Biochemist: The target is an RNA polymerase sigma-70 domain-containing protein from Pseudomonadota: MNSLTLANLCPNRDLNAYIAAVYQMPMLSKEEEKQLAEDLFQKGDLESAQKLVLAHLRVVVSVSRQYLSYGLSQADIIQEGNVGLMKAVRRFDPANGARLFSFAIHWIKAEIHEFILRNWKIVKVATTKAQRKLFLTYDL

The starting nanobody, numbered sequentially, is: QVQLQESGGGLVQPGGSLRLSCAASGDIDDIWEVGWYRQSPGKQRELVATILDGIGIRHVYSVKGRFTISRENAKNAWYLQMNSLKPEDTGVYYCHAEHLYRGESWGQGTQVTVSS

Backbone model:
């Protein structure tokens, strides 16, 4: 039945249940992804946007694991990464031949990095652009 | 589909080294994450190391500095170089891949035993 909606997907309620649900979502074929992206880009079809987001939530879960050493909640990191994914889906133009993954990963990483810099215990000592760049390059 | 095959496991003395290999076949062009997991008797399977496209490499703390994951330029194989092996590294090692359109794939596992 219809067991998963955006309203039911909250990593903060039960992270393990969230992750399990995300990995049970239907995979899109490459052709389905392209068609949904074209429908969204050309027609603004919001249901297409939802399908694209849901199919890529597993990417955010996997990326979030790269950032667990900072002592921040994985559920919070996932929520920030999901914001990045949604921003990417809204902005993605499929006509240039790139895959959504390649475009979205930059948005996902950017949102997570900004969250980490705002919230990690020693973030305030890394205040210059060079120090933030070094921190993200070597500690990740 | 993506099929994964591990090799390189075996019995080794503490302090020794092993190199695990994972060979991938099938629909490999859209694999975006590769990695190694291990499972000790009576415990859950745990991540050892991973490479994510666009992000980088991660090793878990217990193996950092001793193990190194790497991947061939052709993207059809990845490796786990294991140095300074300890008895607690004993377990079944599985290679793992995530495919954008096919989901995750697992190898059958290769036994690593570190004992005197």
């Amino acid at each position: 039945m219809n067991s998963l909606t955006l309203a039911n997907l909250c990593p903060n309620r039960d992270l393990n249940a969230y992750i399990a649900a995300v990995y049970q979502m239907p995979m899109l074929s490459k052709e389905e992804e392209k068609q949904l992206a074209e429908d969204l880009f050309q027609k603004g079809d919001l249901e297409s946007a939802q399908k694209l987001v849901l199919a890529h939530l597993r990417v955010v879960v996997s990326v979030s694991r790269q950032y667990l050493s900072y002592g921040l909640s994985q559920a919070d990191i996932i929520q920030e990464g999901n914001v990045g994914l949604m921003k990417a889906v809204r902005r993605f133009d499929p006509a240039n031949g790139a895959r959504l993954f390649s475009f979205a990963i930059h948005w996902i990483k950017a949102e997570i990095h900004e969250f980490i810099l705002r919230n990690w215990k020693i973030v305030k000592v890394a205040t210059t652009k060079a120090q933030r760049k070094l921190f993200l390059t070597y500690d990740l | 589909q993506v099929q994964l095959q591990e090799s390189g496991g075996g019995l080794v003395q503490p302090g020794g080294s092993l190199r695990l290999s994972c060979a991938a076949s099938g629909d490999i062009d859209d694999i975006w994450e590769v990695g190694w997991y291990r499972q000790s008797p009576g415990k859950q399977r745990e991540l050892v190391a991973t490479i994510l496209d666009g992000i980088g490499i991660r090793h878990v703390y217990s193996v950092k500095g001793r193990f190194t994951i790497s991947r061939e330029n052709a993207k059809n194989a990845w490796y786990l170089q294991m140095n300074s092996l300890k008895p607690e590294d004993t377990g079944v090692y599985y290679c793992h891949a995530e495919h954008l359109y096919r989901g995750e794939s697992w190898g059958q596992g290769t036994q690593v035993t570190v004992s005197s």

Structural biologist: Every structure and outcome here is predicted, with no laboratory measurement behind it.

Biochemist: Binder R58 rests against target Q66, while binder E104 has no consistent contact. Would R58N+E104Q hurt binding?

Structural biologist: No, it's predicted to help, and this variant becomes the current lead. N58 only grazes Q66, Q104 brushes target Y23, and binder L52 stops packing against Q66. These contacts don't explain the gain.

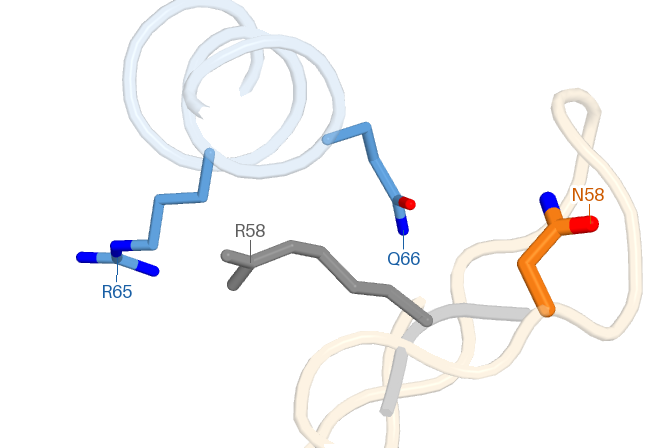
R58N near target R65 and Q66, with the old side chain gray, the new one orange and target residues blue. These views use one predicted model apiece and draw its polar contacts as dashes; only those that persist from model to model count as bonds in the text.

Biochemist: In CDR2, L52 packs against target S62 and V63, and G54 skims target K109. Does L52V+G54T weaken the interaction?

Structural biologist: Yes, the modelled interaction weakens greatly. T54 meets target F101 and binder L47 reaches target R65, but V52 merely grazes Q66, while binder D53 and I55 lose F101 and Q66, respectively. A shorter side chain and a stiffer backbone may unsettle the loop.

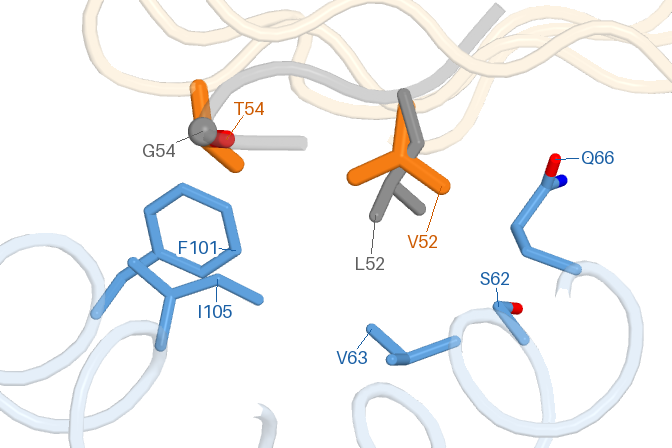
L52V+G54T with target S62, V63, Q66 and F101.

Biochemist: CDR1's W32 covers target R58, V59, S62 and F101. Binder N58 brushes target Q66, and H99 and G103 brush target M27. Does W32Q+N58L+H99W+G103V leave binding unchanged?

Structural biologist: No, predicted binding falls sharply, with no reliable docking. Removing the aromatic ring from a partly hydrophobic patch is a plausible cause, though any of the four could contribute.

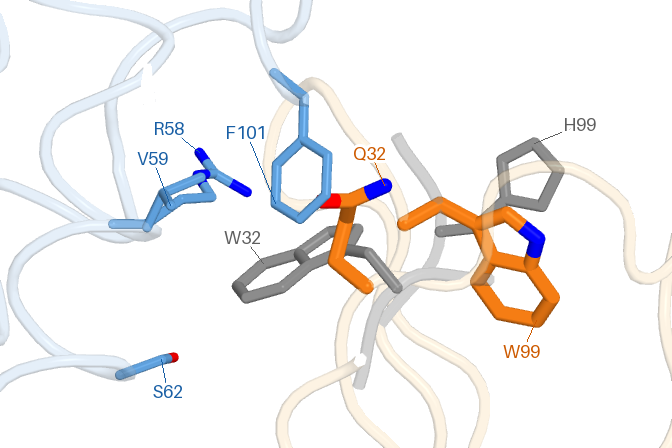
W32Q and H99W laid onto the earlier pose, by target R58, V59, S62 and F101.

Biochemist: W32Y+E98F+L100F changes that tryptophan again, plus two CDR3 residues: E98, which grazes target Y23 and R58, and L100, which lies against target F101. Is it predicted to bind more strongly?

Structural biologist: No, it appears to bind more weakly. Y32 keeps the tryptophan's partners except R58, F98 packs against Y23, and F100 spreads over target A55, H56, V59 and F101. Binder E33 and T50 gain polar links to target R65 and Q66, though binder D53 loses F101. The added contacts don't account for the decline.

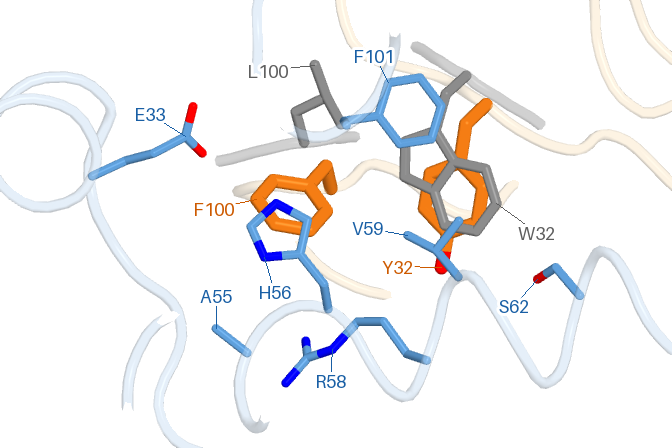
L100F and W32Y with target A55, H56, V59, S62 and F101.

Biochemist: Binder L100 touches target F101, Y101 lies along target S29 and K30, and Q104 brushes target Y23. Does L100P+Y101F+Q104L lose affinity?

Structural biologist: Yes, much of the predicted affinity is lost, and the placement becomes uncertain. Proline may distort CDR3, and phenylalanine lacks tyrosine's hydrogen-bonding hydroxyl.

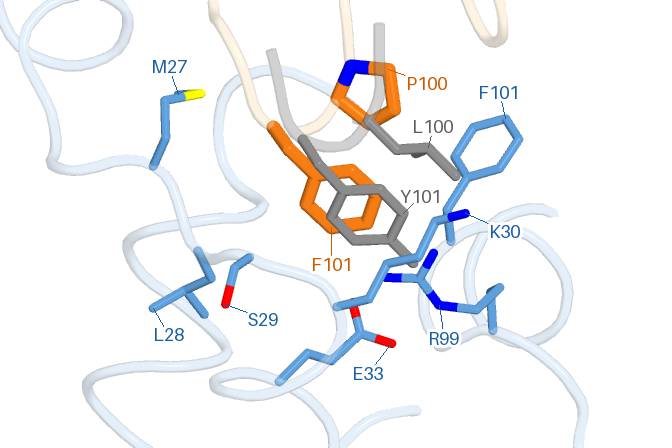
Y101F and L100P near target S29, K30, E33 and F101.

Biochemist: Next to Y101, binder R102 skims target M27. Would Y101D+R102G hurt how the binder sticks?

Structural biologist: Yes, it's predicted to hurt badly, leaving no convincing complex. Aspartate cannot reproduce the ring's broad contact with target S29 and K30, and glycine may loosen the loop.

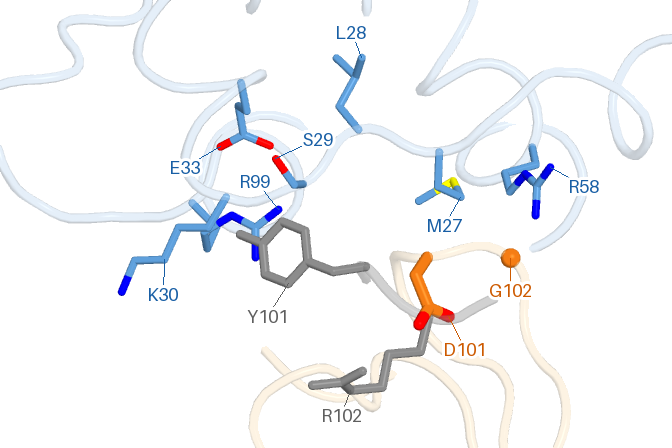
Y101D+R102G near target M27, S29 and K30.

Biochemist: Binder E33 hydrogen-bonds to target S62, and Y101 still sits against target S29 and K30. Does E33M+Y101K weaken the interaction?

Structural biologist: Yes, severely in the prediction, which finds no dependable arrangement. Methionine gives up the carboxylate that accepts that bond, and lysine removes the ring, so either could be responsible.

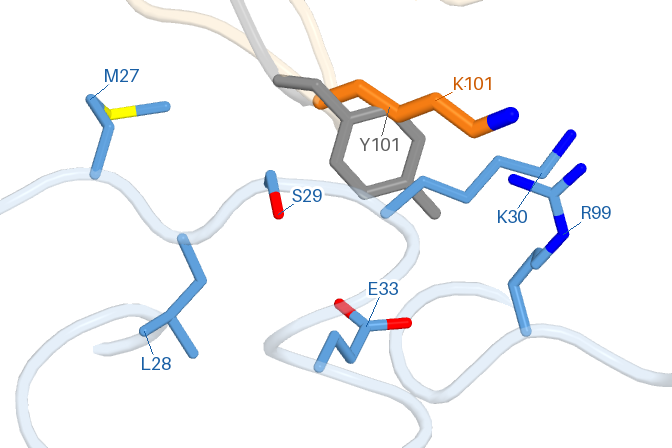
Y101K laid onto the earlier pose, near target S29, K30 and E33.

Biochemist: Binder D30 forms a salt bridge with target R99, and I55 packs against target V63, Q66, I105 and K109. Does D30K+I55V leave binding unchanged?

Structural biologist: No, computed binding drops steeply. The new lysine finds no stable partner, and V55 retains only Q66. Binder D53 and Y101 lose their packing, despite new links from binder E33 and Y37 to target R65. Charge reversal beside a basic patch and reduced hydrophobic reach probably both matter.

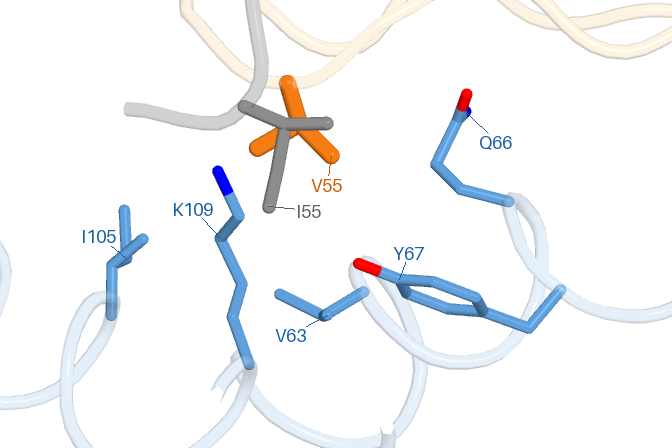
I55V with target V63, Q66, I105 and K109.

Biochemist: Binder T50 grazes target Q66 and G103 grazes target M27, while Y101 lines target S29 and K30. Is T50F+Y101R+G103H predicted to bind more strongly?

Structural biologist: No, it appears far weaker, with no trustworthy docking. Losing the tyrosine is again a suspect, although the two bulkier neighbours of the target could also crowd the interface.

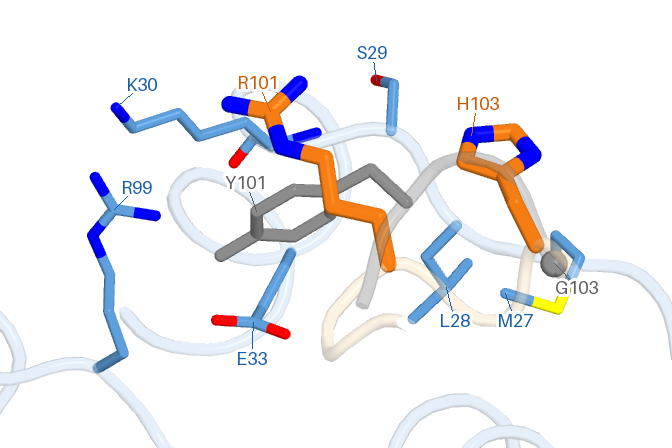
Y101R and G103H laid onto the earlier pose, near target M27, S29 and K30.

Biochemist: Binder L52 contacts target S62 and V63, and E98 lightly touches target Y23 and R58. With Y101 changed too, does L52Y+E98S+Y101D lose affinity?

Structural biologist: Yes, predicted affinity falls a long way, and the binder's position is unresolved. Tyrosine may be too bulky at 52, but Y101D also appears in an earlier poor variant, so the cause is ambiguous.

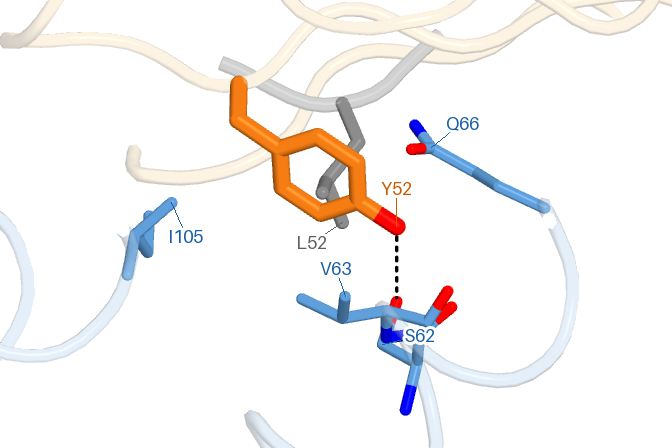
L52Y with target S62, V63, Q66 and I105.

Biochemist: Binder D53 leans on target F101, I55 spans target V63, Q66, I105 and K109, and G103 skims target M27. Would D53E+I55L+G103A hurt binding?

Structural biologist: No, it should help, according to the prediction, and all three carry into the current lead. E53 keeps F101 and adds a salt bridge to target R99, plausibly through its extra methylene's reach. L55 keeps the isoleucine's partners except I105, and A103 still skims M27. The bridge is an appealing explanation, but isn't tested alone.

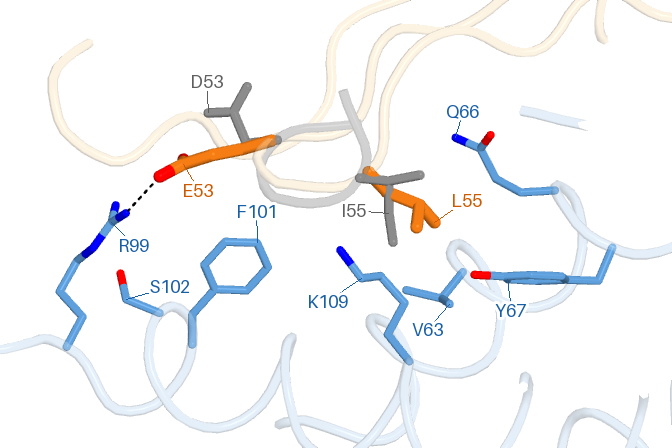
I55L and D53E with target V63, Q66, R99, F101 and K109.

Biochemist: Now binder D30 bridges target K30 and R99, L55 meets target V63, Q66 and K109, and A103 brushes target M27. Does D30S+L55K+A103S weaken the interaction?

Structural biologist: Yes, the predicted weakening is large, and no clear binding mode emerges. Serine cannot form those salt bridges, and lysine at 55 may be repelled by target K109.

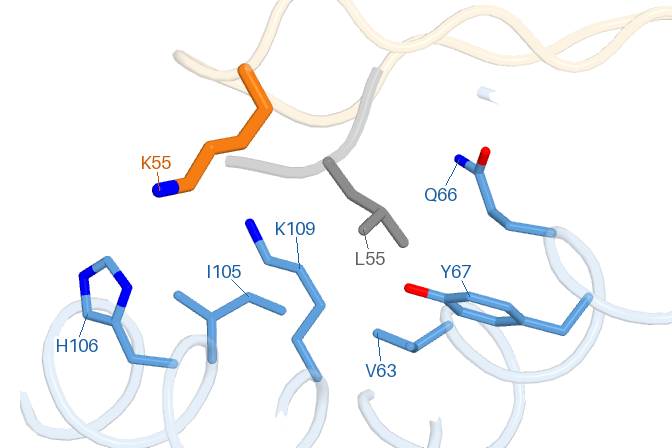
L55K laid onto the earlier pose, by target V63, Q66 and K109.

Biochemist: Binder D29 grazes target R99, L52 contacts target S62 and V63, and L100 contacts target R99 and F101. Y101 lines target S29, K30 and E33, hydrogen-bonding to the last. Does D29Y+L52A+L100D+Y101F leave binding unchanged?

Structural biologist: No, expected binding goes far down, without a credible docking. The variant removes two leucines' hydrophobic packing and the tyrosine's hydroxyl, and their effects can't be separated.

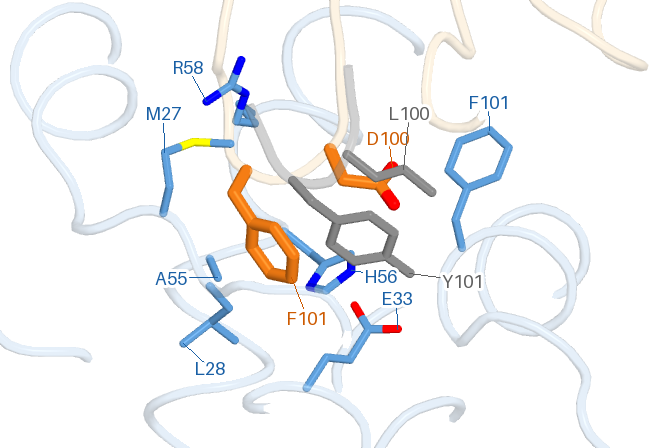
Y101F and L100D laid onto the earlier pose, near target M27, E33 and F101.

Biochemist: Binder G56 hydrogen-bonds through its backbone to target Q66. D30 pairs with target K30 and R99, and L100 packs against target R99 and F101. Is D30T+G56S+L100W predicted to bind more strongly?

Structural biologist: No, it appears much weaker, and the complex is poorly defined. Position 30 again loses its negative charge, while serine could strain CDR2 and tryptophan could crowd target F101.

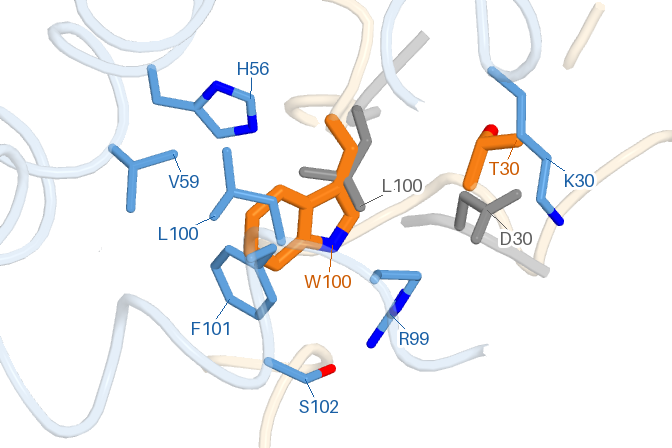
L100W and D30T laid onto the earlier pose, near target K30, R99 and F101.

Biochemist: Binder I28 has no lasting contact, and W32 covers target V59, S62 and F101. I57 grazes target Q66, and N58 packs against it. Does I28T+W32Y+I57T+N58D lose affinity?

Structural biologist: No, it gains predicted affinity and becomes the current lead. Y32 keeps the packing and adds a hydrogen bond to S62, while T28, T57 and D58 make no steady contacts. Binder E33 gains a salt bridge to target R65, L52 trades S62 for Q66, and L55 leaves V63 and Q66. The new polar bonds may help, but W32Y also occurs in a weaker variant, so its value may depend on the accompanying mutations.

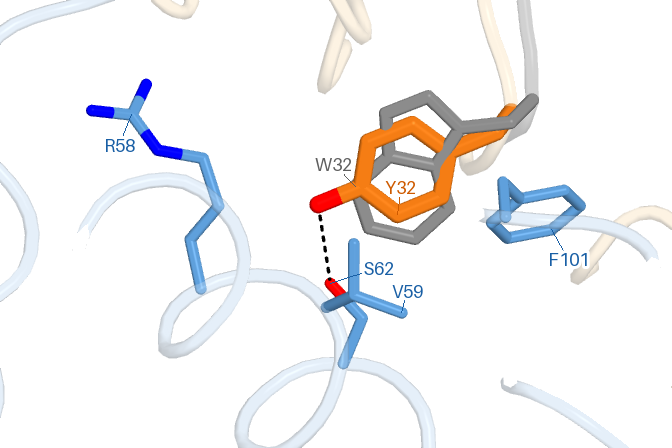
W32Y with target R58, V59, S62 and F101.

Biochemist: Which design comes out best overall?

Structural biologist: That last one, which has a confidently modelled interface and is predicted to bind far better than the start: QVQLQESGGGLVQPGGSLRLSCAASGDTDDIYEVGWYRQSPGKQRELVATILEGLGTDHVYSVKGRFTISRENAKNAWYLQMNSLKPEDTGVYYCHAEHLYRAQSWGQGTQVTVSS

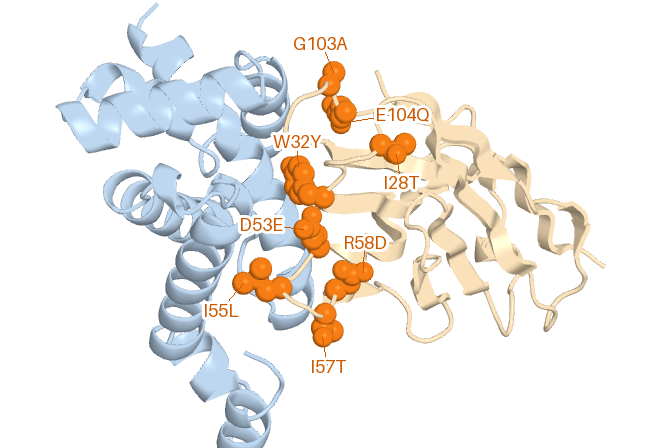
The final complex, with the target pale blue, the binder pale orange and side chains that differ from the start as orange spheres.

Biochemist: What does this target want from a binder?

Structural biologist: The predictions favor acidic side chains facing its basic ones: binder D30 at target K30 and R99, E53 at R99, and E33 at R65. They favor an aromatic at binder 32 over target V59, S62 and F101, and tyrosine at 101 against target S29, K30 and E33. Leucine suits binder 52, against target V63, Q66 and I105, and binder 100, against R99 and F101. Position 55 also takes leucine, which ends up against target H106. Around this core, binder T50, H59 and E98 hydrogen-bond to target Q66, K109 and Y23, respectively.

Mutations always come in groups here, so the cautions are inferences. The predictions favor avoiding loss of the acid at 30, replacement of Y101, resizing of L52, and polar or larger residues at 100. Every variant making one of those changes fares worse, even when it adds contacts.